# Substitutions in a nanobody against a YchJ-like protein

The target is a YchJ-like middle NTF2-like domain-containing protein from Symbiodinium, possibly a single domain of it.

Target sequence: MRSPQSTRCPCLSGKHYKVCCRQVHKDLTAADTPEKMARARFSALAMKKYDFLIDTTHSTHVDFQEDRQAWKKQIVRNNRGFRYIGLNVTASEQREEDLYAVTIEAAAEPEKVSDVPKVLLLQECSLYRREGETWKYVAAEGLKREVVEGAGSAQQLAGLPGG

Starting nanobody: QVQLQESGGGLVQAGGSLRLSCAASGINWEYSYVAWYRQTPGKQRERIAIIYHDGEIEYVDSVKGRFTISRDDAKNTMYLQMNSLIPEDTAVYYCNLELIMLNAGGQFWGRGTQVTVSS

The predicted pose of the binder on its target:
């Protein structure tokens, strides 16, 4: 069975998954910057590794839940019927001593084929703070979502090299 | 900021009908899930009807055939038509909107509207 995309990291860093987000998926402390954690969380979304999202959400997040099963079911439902196909990290900056902002643009598309292909463009400024030695997702700012037509939009957003 | 506002609740005799509306503002809700929940005192909130983003609809058995969920995307409004009401339908009804977002925080709730069905 051929796996042409199984070795490239879903976060579109240009690296293989094994030497990119897999390191963080195996050991949270491998994300020594908030940007690396943001990429690892996106790769987890793309790979449906939803426990990773729970493990990397700061305990002060508004959606934080002690009941992991209930929380995971909400994440599954929220992402039902879509696959993530692109990521662009546009900025990473310190806001406060222990608060960082990582600005990202992501693309998702419906799993069902339709006559008019559509891509959901999602933008947010993701805030990160440490909890112990691990960067954890705290909140989001600047949330934007947009639906665009055409397959080329996802490739342009993701910054993928031409064929 | 996202706001959901329910309307259409009230007192109705058994066998009667009500139509609940929920208008959303502050958001493009394309590819959203829309749902109605209800809650009676001392019980957990129960999802009774949902429209998935692909248009599929599900109802719980206790309302199937009596209630109809619908949406009007041009008005950013969802509806619940409730027919053949019985006293057991007495509850606070909540509208719920879920959006696909990168991280958590994609759920939004209305404040609720009371429906009381008298025998």

The site combines target helices bearing R41 and R77 with strands bearing hydrophobic F82, Y84, I104 and L122 and charged E124 and R145. The binder's CDR3 touches both parts, while CDR1 meets target R145 and CDR2 meets target R80. Numbering is sequential along each chain, not by an antibody scheme. All structures and changes in binding are computed, not measured. Every substitution is in the binder, and each variant is compared with the template, the best design so far.

1. I100P with L102I makes predicted binding essentially no different, so the template stays. Proline keeps the contacts with target F82 and L120. Isoleucine, like leucine, lies against target I104, A106, L122 and E124, though it loses Y84. Both hydrophobic replacements appear to do much the same work.

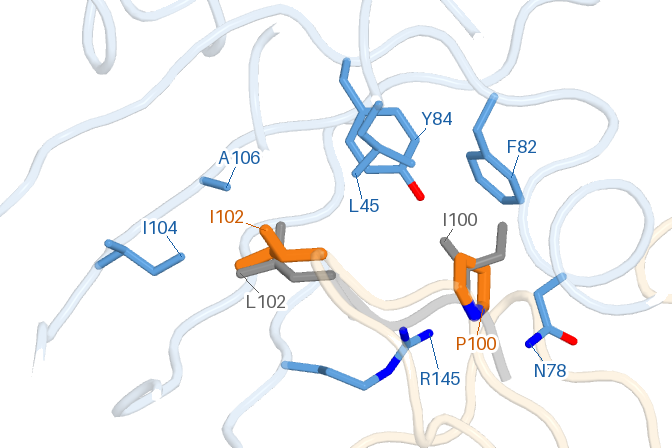
L102I and I100P near target F82, Y84 and I104, with old side chains gray, new ones orange and target residues blue. Dashes in these pictures mark polar contacts in a single prediction; only those that persist from model to model count as bonds in the text.

2. E56I with A104G is a predicted improvement and becomes the template. Position 56 gives up its salt bridge to target R80, while position 104 trades packing against target D63 for a backbone hydrogen bond to N79. Hydrogen bonds to target R41 and D63 lapse nearby. Glycine's flexibility may let the loop settle better, although neither substitution is tested alone.

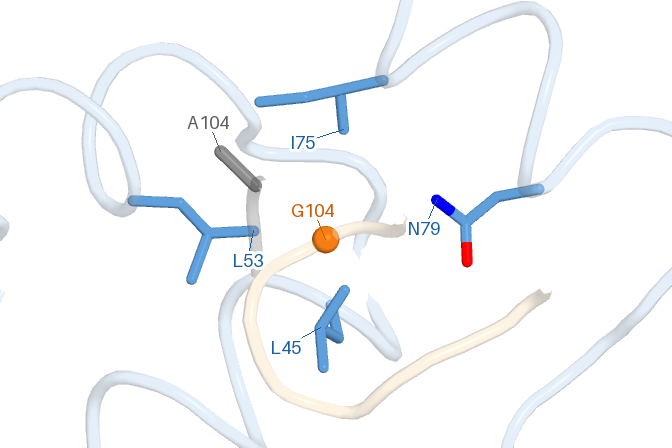
A104G near target L53, I75 and N79, with the old binder laid onto the new pose.

3. As a result of I100H, G104L and Q107A, predicted affinity decreases sharply. Histidine loses isoleucine's contacts with target F82, L120 and R145, leucine loses the bond to target N79, and alanine no longer reaches target Q74. The pose shifts, and the template is kept.

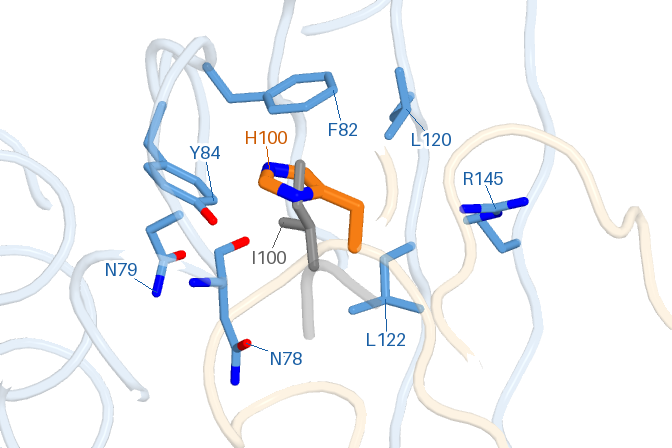
I100H among target N78, N79, F82, L120 and R145.

4. Y33V with M101T leaves modelled binding about the same, and neither is kept. Valine cannot make tyrosine's hydrogen bond to the target R77 backbone, and threonine only grazes target L143, where methionine rested. New contacts elsewhere with target R77, N78 and R41 may compensate.

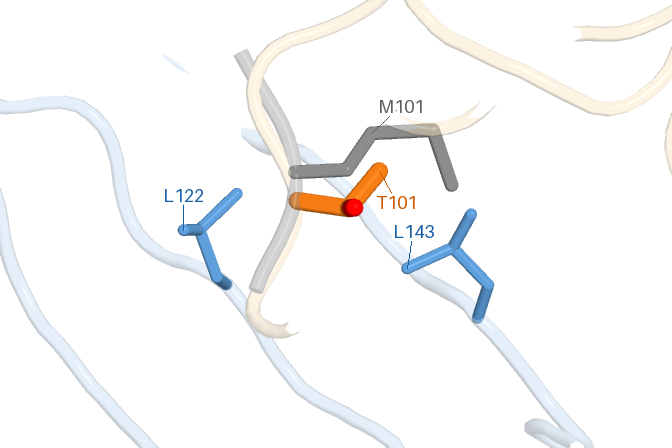
M101T beside target L122 and L143.

5. M101T with L102P improves on the template in the prediction and replaces it. T101 retains target L143 and adds a backbone hydrogen bond to Y84. P102 covers the same target residues as leucine, while binder I100 gains target N79 and L122. Proline may hold the loop in a suitable shape, though the pair shares the credit.

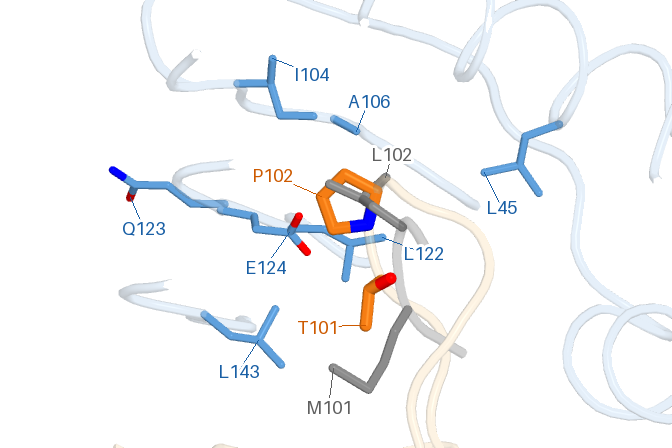
L102P and M101T near target I104, A106, L122, E124 and L143.

6. With I100V, P102R and N103D, computed affinity falls steeply, and the template stands. R102 and D103 form salt bridges with target E124 and R41, respectively. However, proline's hydrophobic contacts and asparagine's bonds to target E124 and S126 disappear, V100 retains only target F82, and the binder moves. Pairing charges apparently fails to repay those losses.

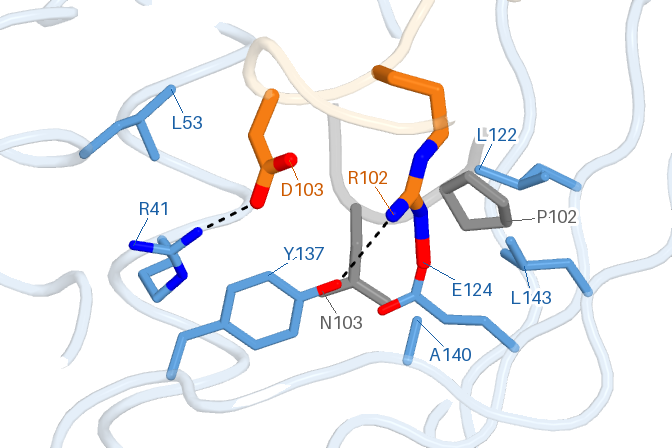
P102R and N103D near target R41, E124 and Y137, with the old binder laid onto the new pose.

7. I27Y with T101H makes predicted binding much weaker and is set aside. Both keep their earlier partners and add hydrogen bonds, tyrosine to the target K144 backbone and histidine to target E124. Yet binder N28 loses its packing against target R145, and binder I100 loses target N79 and its bond to R145. The larger rings may displace their neighbors.

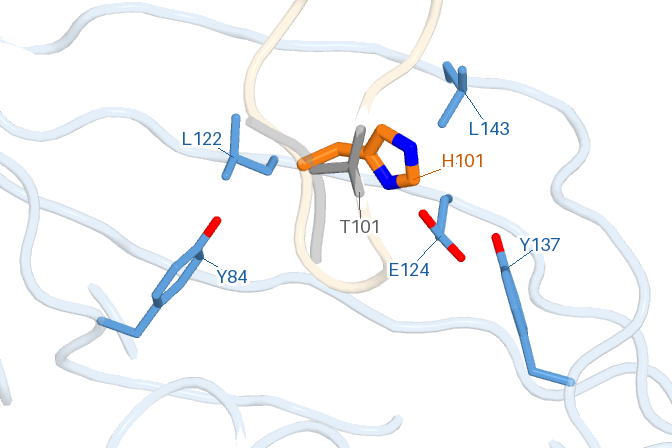
T101H among target Y84, E124 and L143.

8. I100V with G104P is a large predicted regression, leaving the template in place. Valine loses target N79, L122 and R145. Proline touches target L53 and I75 but drops glycine's bond to N79, plausibly because it lacks a backbone NH and restricts the loop's shape.

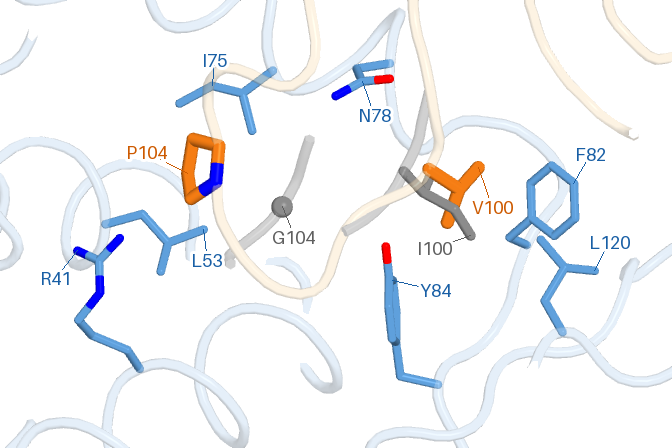
I100V and G104P near target L53, I75, F82, Y84 and L120.

9. As a result of Y33V, L99V and I100A, predicted affinity increases, and all three enter the template. V33 loses the hydrogen bond to target R77, and V99 still rests on target R145. A100 sheds isoleucine's broad packing but keeps the backbone bond to target R145. Binder Y52 and E98 gain packing against target R77 and Q74, respectively, but the contacts do not readily explain the improvement.

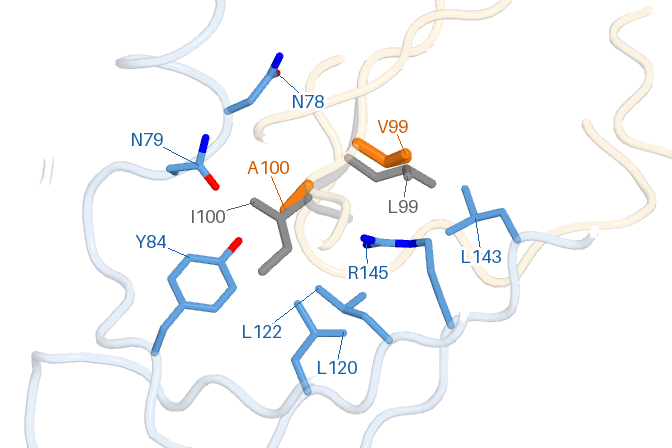
I100A and L99V near target Y84, L120, L122 and R145.

10. I27E, Y31Q and I56Q make modelled binding weaker and are discarded. Position 27 loses target R145, position 31 keeps target F82 but loses V147, and position 56 still only brushes target R80. Glutamate forms no steady salt bridge, suggesting that nonpolar contact serves better beside target R145.

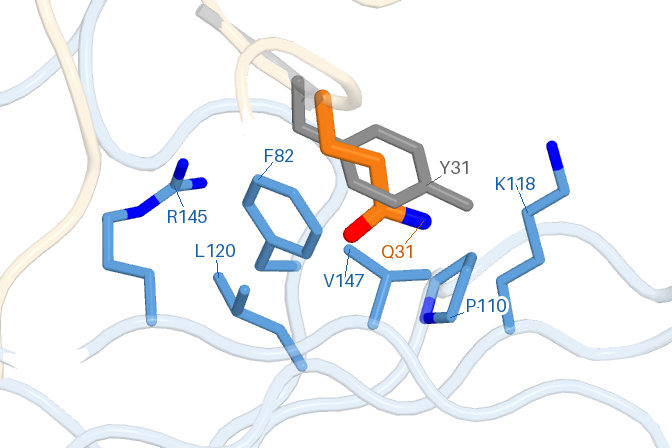
Y31Q near target F82, P110 and V147.

11. Y52L with G106A is a computed improvement and gives the next template. Leucine keeps target R77 while releasing R80, and alanine lightly touches target D63, where glycine had no stable partner. Binder I50 now meets target R77, and binder E98 meets target N78. A smaller residue at 52 may let this face fit the helix more closely.

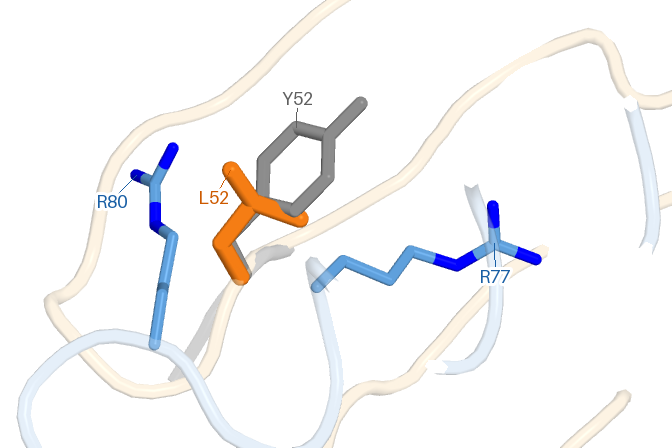
Y52L beside target R77 and R80.

12. With E98F and N103G, expected affinity decreases, so the template holds. Phenylalanine stays against target N78 but loses the hydrogen bond to Q74 and the salt bridge to R77. Glycine reaches target R41 and E124 through its backbone but loses S126 and Y137. Either missing polar side chain could account for the decline.

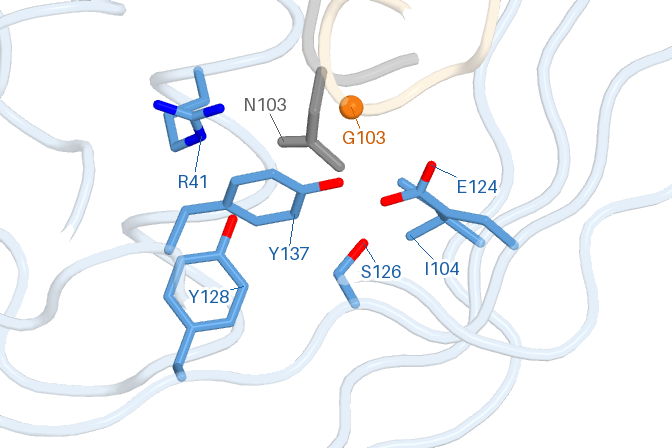
N103G among target R41, E124, S126 and Y137.

13. N28F, Y31F and E98D make predicted binding weaker and are not retained. F28 adds contacts with target E146 and V147, and F31 adds target P110, K118 and R145. Aspartate bonds to target Q74 and N78 but loses the R77 salt bridge, perhaps because it is shorter than glutamate. Binder T101 also loses its bond to target Y84.

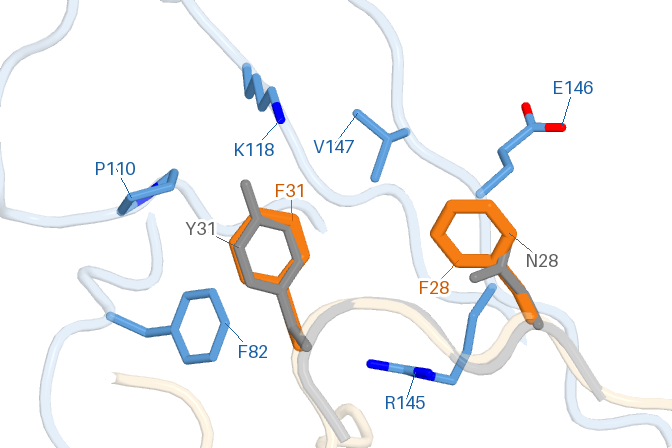
Y31F and N28F near target F82, P110, K118, E146 and V147.

14. Y31I with P102K is a predicted regression, and the template is unchanged. Isoleucine preserves the contacts with target F82 and V147 and adds a backbone bond to R145. Lysine forms a salt bridge with target E124 and a hydrogen bond with S126, but loses proline's contacts with target A106 and L122. As with arginine, charge seems a poor exchange for a compact nonpolar fit.

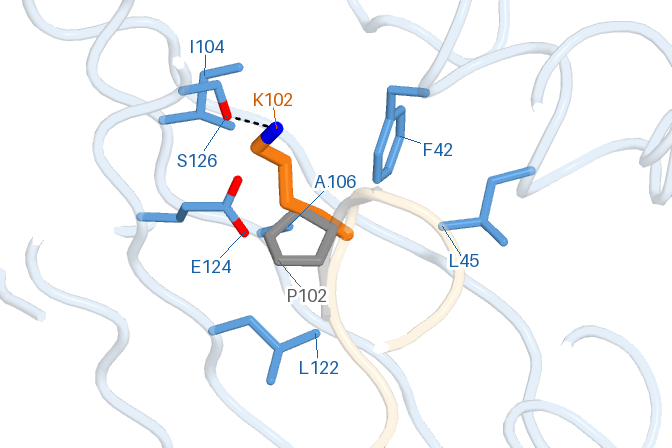
P102K among target I104, A106, L122, E124 and S126.

15. As a result of A100M and N103W, computed affinity decreases, and neither is adopted. Methionine restores packing against target F82, Y84 and L120. Tryptophan adds target A38, F42 and I104 and keeps the bonds to E124 and S126, but loses the one to R41. Binder E98 and Q107 lose their bonds to target Q74, suggesting that added bulk disturbs the rest of the loop.

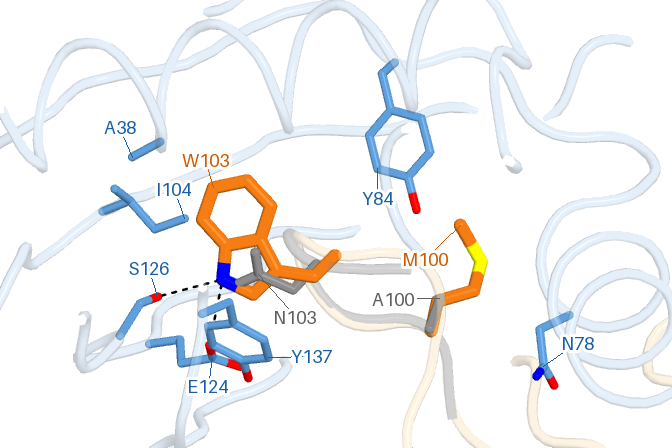
N103W and A100M near target A38, Y84, E124, S126 and Y137.

The best design is variant 11, which carries Y33V, Y52L, E56I, L99V, I100A, M101T, L102P, A104G and G106A. It is predicted to bind far better than the starting nanobody, and its interface is modelled with confidence.

Final sequence: QVQLQESGGGLVQAGGSLRLSCAASGINWEYSVVAWYRQTPGKQRERIAIILHDGIIEYVDSVKGRFTISRDDAKNTMYLQMNSLIPEDTAVYYCNLEVATPNGGAQFWGRGTQVTVSS

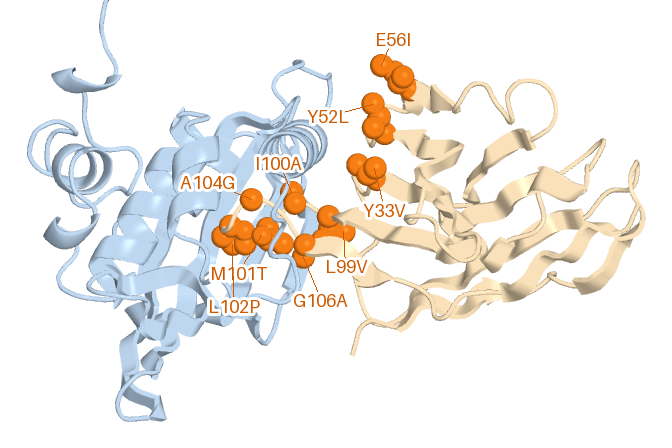
The final complex, with the target pale blue, the binder pale orange and side chains that differ from the start as orange spheres.

The predictions favor a compact CDR3 with well-placed polar groups, although no substitution is tested singly. On the binder, they favor glutamate at 98 to reach target R77, alanine at 100 and threonine at 101 with backbone bonds to target R145 and Y84, and proline at 102 against target I104, A106 and L122. Asparagine at 103 suits target R41, E124 and S126, and glycine at 104 allows the bond to target N79. Around this core, binder I27 and Y31 supply packing against the target strands, while aliphatic binder residues I50 and L52 meet target R77.

The predictions disfavor variants with positive charge at 102, leucine or proline at 104, or replacements for binder Y31, E98 or N103. Added bulk or new salt bridges tend not to help when they cost the loop its existing packing and hydrogen bonds.